The target is a DUF4268 domain-containing protein from Bacteroidales.

Target sequence: MYSKEELKNLKLEFWESFAAFCEVQPYLRGRKKIWTLYDTKVKGVELKFDANRQGAYVILEVNHRSEDLRLEMFERLTWYKETLEQDFPEGLIWDICFVRENGRQVARIYVAKEGLDLHRRAHWGDFFTFMASQMYLLERNFMGIAEYLRE

Starting minibinder sequence: MEEKAKEVYELILSGKLKYPYKAYGFYRYFKENGYEEEAEKTKEKLKKLLKEKYGDEDFDEDFKE

Predicted structure:
Amino acid sequence: MYSKEELKNLKLEFWESFAAFCEVQPYLRGRKKIWTLYDTKVKGVELKFDANRQGAYVILEVNHRSEDLRLEMFERLTWYKETLEQDFPEGLIWDICFVRENGRQVARIYVAKEGLDLHRRAHWGDFFTFMASQMYLLERNFMGIAEYLRE
Amino acid sequence: MEEKAKEVYELILSGKLKYPYKAYGFYRYFKENGYEEEAEKTKEKLKKLLKEKYGDEDFDEDFKE
């Protein structure tokens, strides 16, 4: 088991290693930045990762503080469901009410690979492979509709 | 071959990586792009570094295929 300091260093190693993994993937060539502080240019909508002891998650998150705005944006995203789910043969998971650890409610549209444990370094190759390829697809699909969401 | 992949390949072979798993993406890059000799050398070195730094974890699972 890891001490608090060891966990901090493990997470640092994980994300630095993931960044290095992404830099050499051919399908990411030409991208100017790899998903740190990603700005979708759509208010209240973020693309993000979660990697934890249960699995890897690639997420389009709707996080408006106003529940009405959040639900309205989630509904608008459903209008583009076919576009968002391109090249996801099993589709995406659409969760209108997800509660973060801090108790904040958000909406999430995501794909997951469960059964991976961040604390097991032998799992990291599967984390990196899943996270990079799936975010490439989700971001590509989202960018195809993002302008319609800014209006 | 990507310039960064070449630089990191030489760094991998030198054994001077702070975080051995930074090399995993380069192993996959070499394997998937037909650089079989580089992929094998990277795999062998990376397994050694992982075992030296982290001990008893079974790293063979990451290198199958």

Every structure and binding outcome here is a computed prediction, and none has been measured.

## Mutant 1

Would the binder's Gly25→Val mutant outcompete the starting design for the target?

Prediction: No, plausibly it would lose. Gly25, in the second helix, grazes target Phe21, Val24 and Gln25. With valine the binder cannot be placed reliably, suggesting little room for a side chain. The starting design remains the running best.

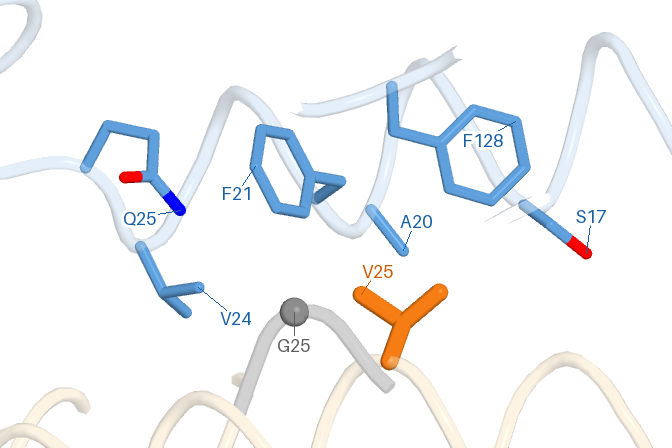
Gly25→Val near target Phe21, Val24 and Gln25, with the old residue gray, the new orange and the target's blue. Throughout, dashed lines are the polar contacts of just the one model drawn; the text goes by what most predictions agree on, which may be fewer bonds.

## Mutant 2

Does Glu2→Gln/Gly25→Tyr strengthen, weaken or preserve binding?

Prediction: Weakens, by this estimate. Glutamine lacks the charge that pairs Glu2 with target Arg29, and tyrosine may crowd the glycine site. No dependable pose emerges, and either substitution could be responsible.

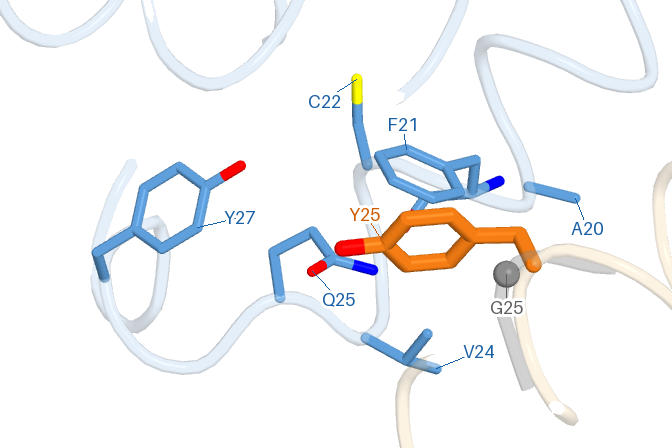
Gly25→Tyr laid onto the earlier pose, near target Phe21, Val24 and Gln25.

## Mutant 3

Does Tyr19→Ser/Glu57→Gln sacrifice binding strength?

Prediction: Yes, modelled strength is sacrificed. Tyr19 rests against target Glu13 and Glu16, while binder Glu57 only skims target Arg120, Arg121 and Ala122. The mutant's placement is uncertain, so contacts cannot tell us which loop substitution matters.

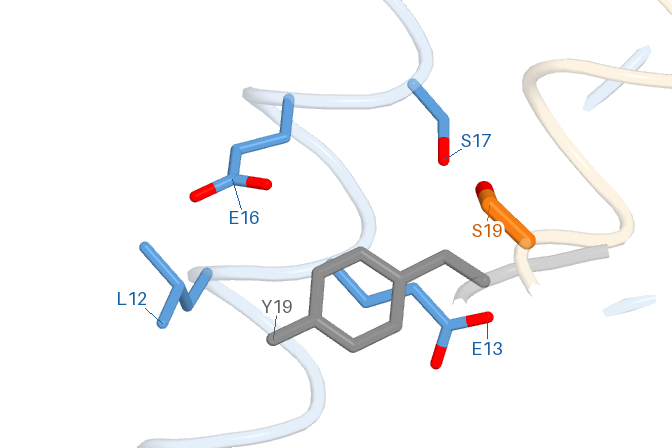
Tyr19→Ser laid onto the earlier pose, near target Glu13 and Glu16.

## Mutant 4

Compare Tyr21→Trp with the running best: which binds more tightly?

Prediction: The mutant, which becomes the running best. In the second helix, Tyr21 lies against target Arg121, Trp124 and Phe128. Tryptophan keeps these contacts and adds target Gly125, though it loses a hydrogen bond to the Arg121 backbone. Its larger ring plausibly covers this aromatic patch better.

Binder Glu57 also settles against target Arg120 and Arg121, while binder Asp62 leaves target Ala122 and the like-charged Asp126.

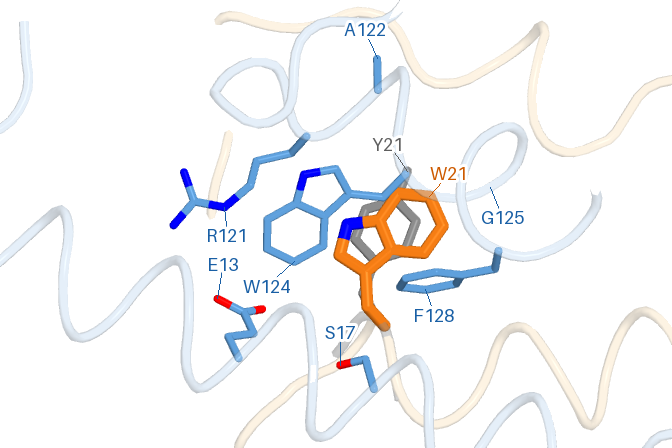
Tyr21→Trp among target Arg121, Trp124, Gly125 and Phe128.

## Mutant 5

Would Trp21→Asp/Asp62→Ser outcompete the running best?

Prediction: No, plausibly it would lose by a wide margin. No reliable pose is found. A small, charged aspartate probably suits the aromatic patch poorly, though binder Asp62's hydrogen bond to the backbone of target Gly125 is also at stake.

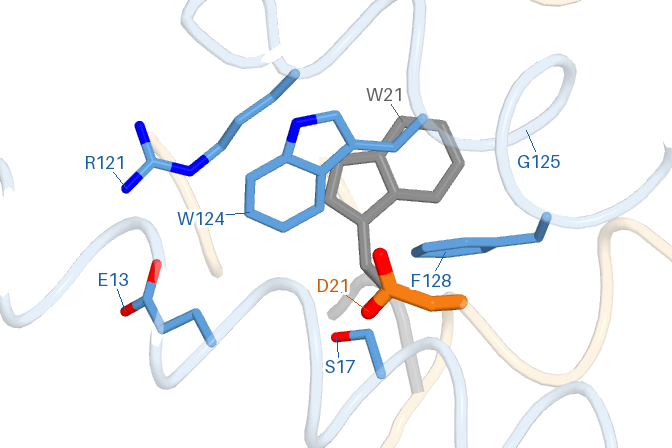
Trp21→Asp beside target Arg121, Trp124 and Phe128.

## Mutant 6

What is your best estimate: does Tyr19→Asn/Phe26→Ile strengthen, weaken or preserve binding?

Prediction: Strengthens it greatly, and both substitutions are carried forward. Asn19 gives up tyrosine's packing and only brushes target Ala20, while Ile26 keeps phenylalanine's contact with target Val24.

The pose shifts, bringing binder Glu2 onto target Pro26 and binder Val8 onto target Val24. Binder Trp21 leaves target Arg121 and Gly125 and gains target Ser17, which binder Lys22 releases. This reseating may explain the gain, but neither substitution can be credited alone.

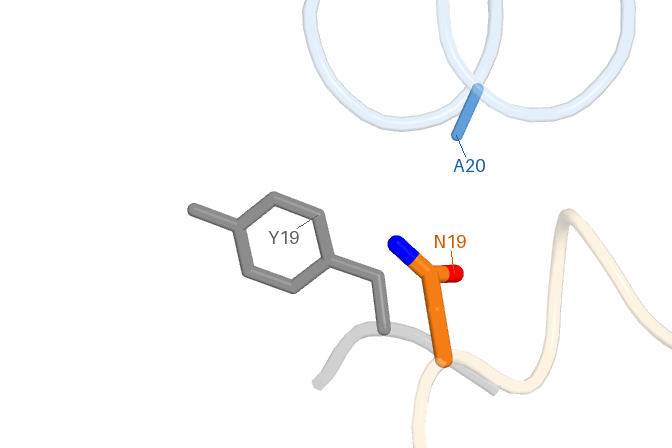
Tyr19→Asn near target Ala20, with the old binder laid onto the new pose.

## Mutant 7

Does Glu61→Arg sacrifice binding strength?

Prediction: No, strength is about preserved, and the running best stays. Glu61 hardly reaches target His123, whereas arginine leans on it and forms a salt bridge with target Asp126. The added contacts bring no clear benefit, perhaps because water competes for this loop's ion pair.

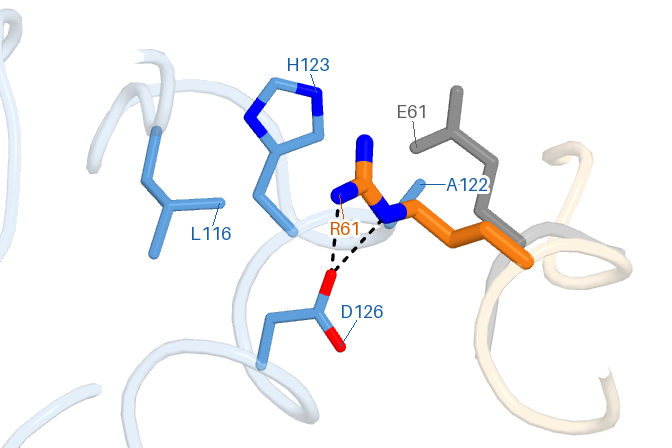
Glu61→Arg beside target His123 and Asp126.

## Mutant 8

Which binds more tightly, Gly25→Lys or the running best?

Prediction: The running best, by far. The backbone of Gly25 now hydrogen-bonds to target Gln25, and lysine leaves the binder without a trustworthy pose. Branched, aromatic and charged replacements have all lost, suggesting that the helix must approach closely here.

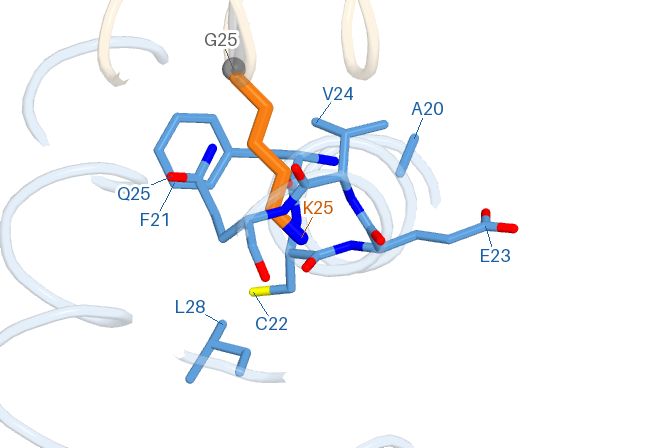
Gly25→Lys laid onto the earlier pose, near target Phe21, Val24 and Gln25.

## Mutant 9

Would Glu2→Asp/Lys53→Arg outcompete the running best?

Prediction: Yes, plausibly it would, and it becomes the running best. Asp2 stays against target Pro26 and adds a salt bridge to target Arg29, which binder Lys4 now touches too. In the third helix, Arg53 pairs with target Glu13, which lysine scarcely reaches. Both substitutions conserve charge, so better geometry is the likely cause, though their shares are unknown.

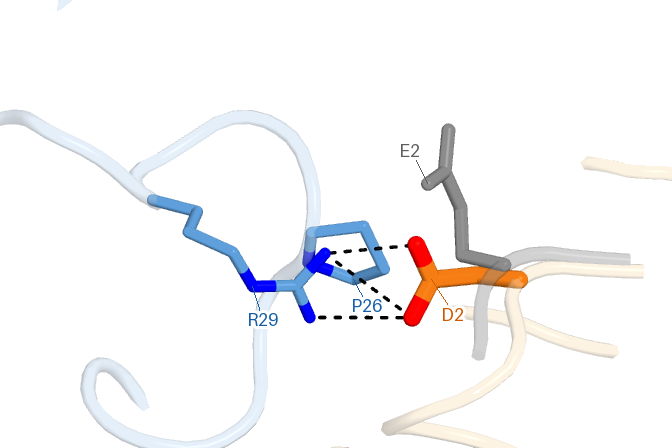
Glu2→Asp beside target Pro26 and Arg29.

## Mutant 10

Do you expect Tyr24→Lys/Asp62→His to strengthen, weaken or preserve binding?

Prediction: It weakens binding, by this estimate. Lys24 still meets target Phe21 and Gly125, while binder position 62 trades packing against target Ala122 for a hydrogen bond to its backbone. The contacts do not explain the loss, although a flat ring may suit target Phe21 better than a flexible, charged chain.

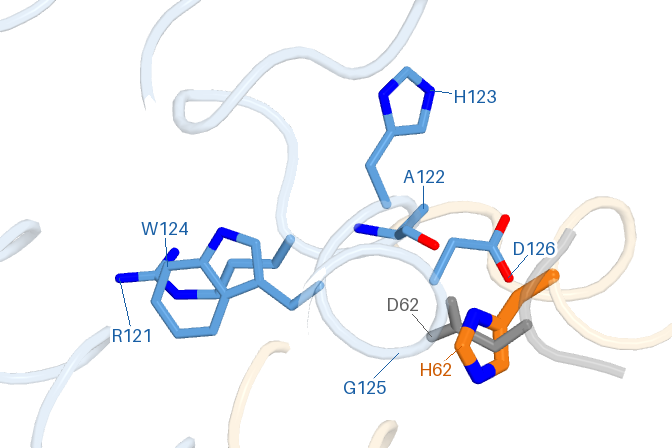
Asp62→His near target Ala122, His123 and Asp126.

## Mutant 11

Does Asp2→Tyr/Tyr54→Arg sacrifice binding strength?

Prediction: Yes, a great deal of it. Asp2 engages target Pro26 and Arg29, and binder Tyr54 lies against target Glu13 and Arg121, hydrogen-bonding to the former. Neither replacement holds a steady contact. Binder Arg53 and Glu57 also lose their salt bridges, and new ones to target Arg29 and Asp126 apparently fail to compensate.

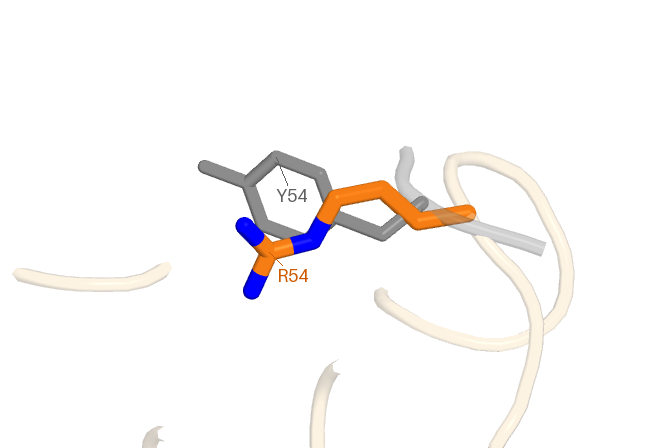
Tyr54→Arg, with the old binder laid onto the new pose and no target residue close enough to draw.

## Mutant 12

Compare Asp58→Trp/Phe59→Gln with the running best: which binds more tightly?

Prediction: Neither; they look equivalent, so the running best stays. Gln59 loses phenylalanine's hold on target Arg121 and Ala122, but binder position 58, previously marginal, now covers both. One ring seems to stand in for its neighbour.

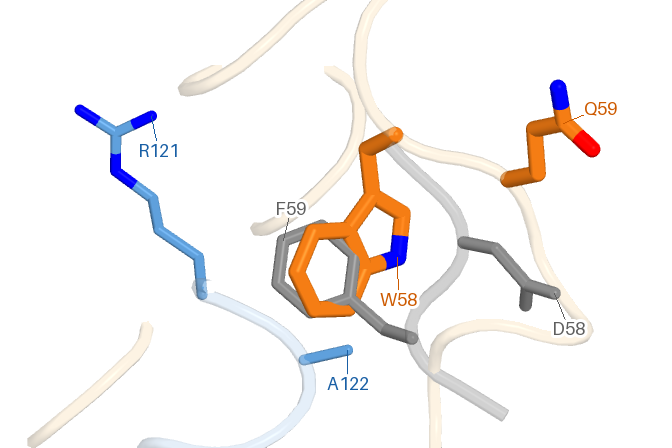
Asp58→Trp/Phe59→Gln near target Arg121 and Ala122, with the old binder laid onto the new pose.

## Mutant 13

Would Trp21→Val/Asp62→Val outcompete the running best?

Prediction: No, plausibly it would lose heavily. Trp21 hydrogen-bonds to target Ser17 and nestles against target Trp124 and Phe128; binder Asp62 touches target Ala122. The mutant has no convincing placement. Valine is hydrophobic but probably too small to replace tryptophan, although the second substitution may contribute.

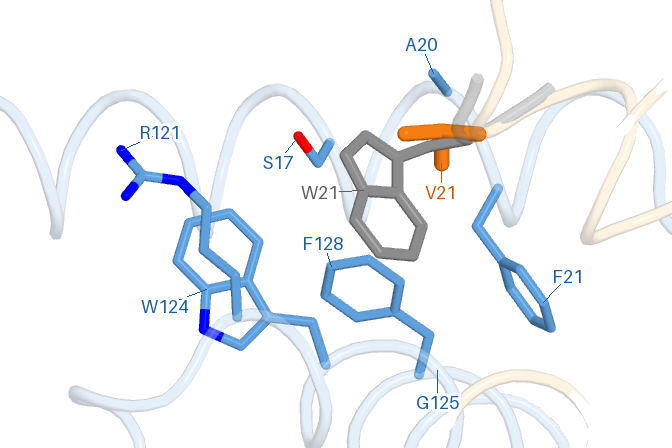
Trp21→Val beside target Ser17, Trp124 and Phe128.

## Mutant 14

Does Ala5→Phe/Lys22→Thr strengthen, weaken or preserve binding?

Prediction: Weakens it sharply, by this estimate. Lys22 stretches across target Ala20 and Val24 to pair with target Glu23, which short, neutral threonine cannot do. Phe5 gains packing against target Val24 and Pro26, but binder Asp2 and Lys4 lose theirs, perhaps displaced by the ring.

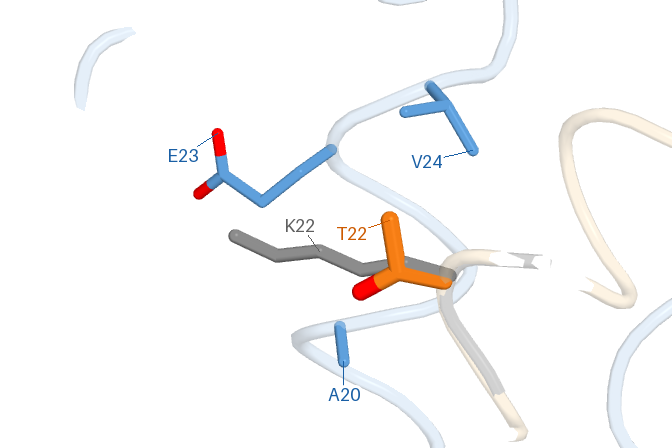
Lys22→Thr beside target Ala20, Glu23 and Val24.

## Mutant 15

Does Ile26→Trp/Tyr54→Lys sacrifice binding strength?

Prediction: Yes, modelled strength falls steeply. No reliable pose remains. Tryptophan may be too bulky for Ile26's place against target Val24, and lysine may not reproduce Tyr54's fit against target Glu13 and Arg121.

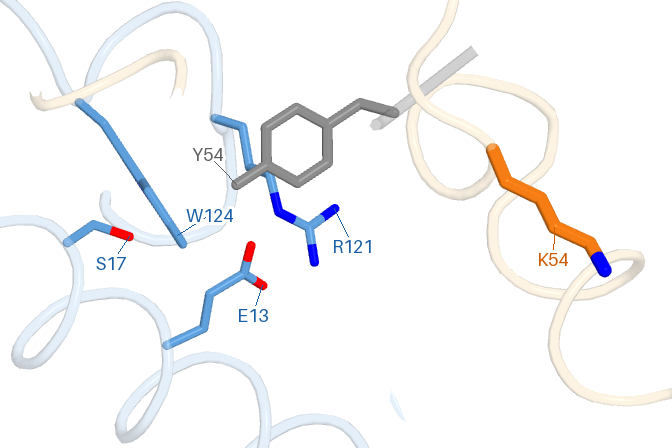
Tyr54→Lys laid onto the earlier pose, near target Glu13 and Arg121.

## Mutant 16

Which binds more tightly, Tyr29→Leu/Tyr54→Lys or the running best?

Prediction: The running best does, by a long way. The mutant removes Tyr29's ring from target Pro26 and cannot be placed with confidence. Every replacement of binder Tyr54 accompanies a large loss, possibly because a positive charge sits poorly beside target Arg121, but none is tested alone.

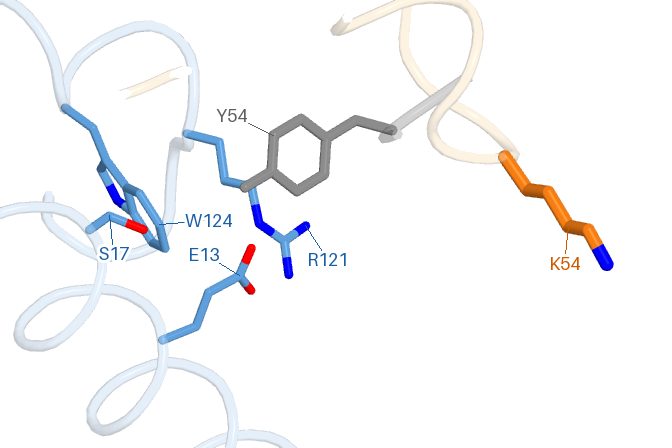
Tyr54→Lys overlaid on the earlier pose, with target Glu13, Ser17, Arg121 and Trp124.

## Mutant 17

Would Arg53→Val/Glu57→Val outcompete the running best?

Prediction: Plausibly not; they look evenly matched, and the running best stays. The salt bridges to target Glu13 and Arg121 both vanish, while Val57 finds target Ala122. These bridges appear dispensable, which cautions against crediting Arg53 for the gain in mutant 9.

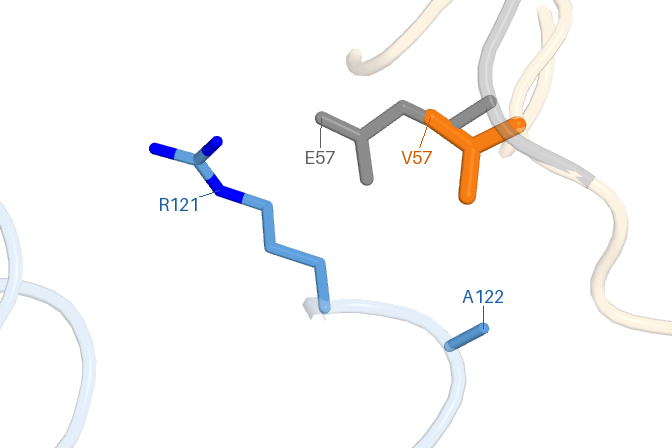
Glu57→Val beside target Arg121 and Ala122.

## Mutant 18

What is your estimate for Tyr24→Phe: is binding strengthened, weakened or preserved?

Prediction: Preserved, by this estimate, so tyrosine is retained. Phenylalanine meets the same target residues, Phe21 and Gly125, suggesting that the hydroxyl adds little. Binder Glu61 loses a hydrogen bond to target His123 at no evident cost.

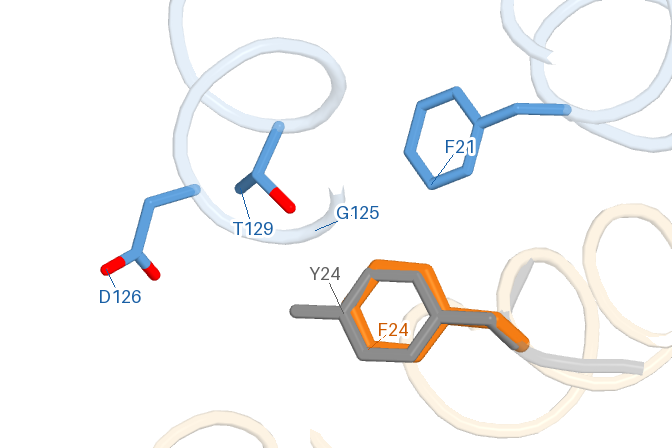
Tyr24→Phe beside target Phe21 and Gly125.

## What this target wants

The best design overall is mutant 9, carrying Glu2→Asp/Tyr19→Asn/Tyr21→Trp/Phe26→Ile/Lys53→Arg. It is predicted to bind far better than the start, with a confidently modelled interface.

Final sequence: MDEKAKEVYELILSGKLKNPWKAYGIYRYFKENGYEEEAEKTKEKLKKLLKERYGDEDFDEDFKE

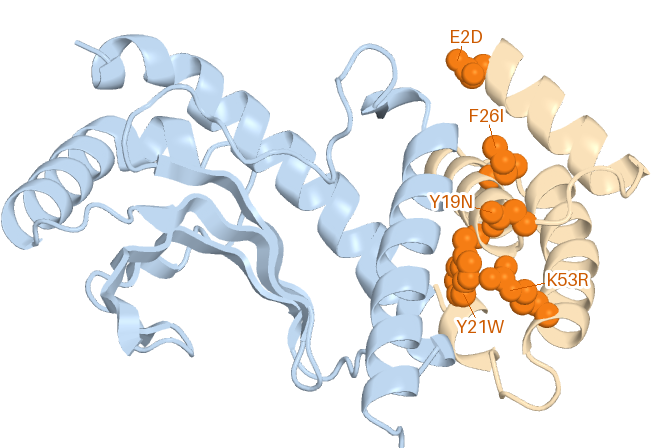
The final complex, with the target pale blue, the binder pale orange and the side chains that differ from the start as orange spheres.

The predictions favor an interface built on the binder's second helix. Single substitutions give the clearest guidance: a large aromatic at position 21 against target Trp124 and Phe128, and glycine at 25, where the helix passes close to target Gln25.

Paired substitutions more tentatively favor a ring at binder position 24 against target Phe21, lysine at 22 reaching target Glu23, and a medium hydrophobic residue at 26 on target Val24, together with asparagine at 19. They also favor keeping binder Tyr29 on target Pro26, binder Tyr54 against target Glu13 and Arg121, and an acid at position 2 near target Arg29.

Binder positions 53, 57, 58, 59 and 61 look tolerant, and a salt bridge more or less there makes little predicted difference. The changes to avoid, by these predictions, are added bulk at 25, a small residue at 21 and, with less certainty, a positive charge at 54.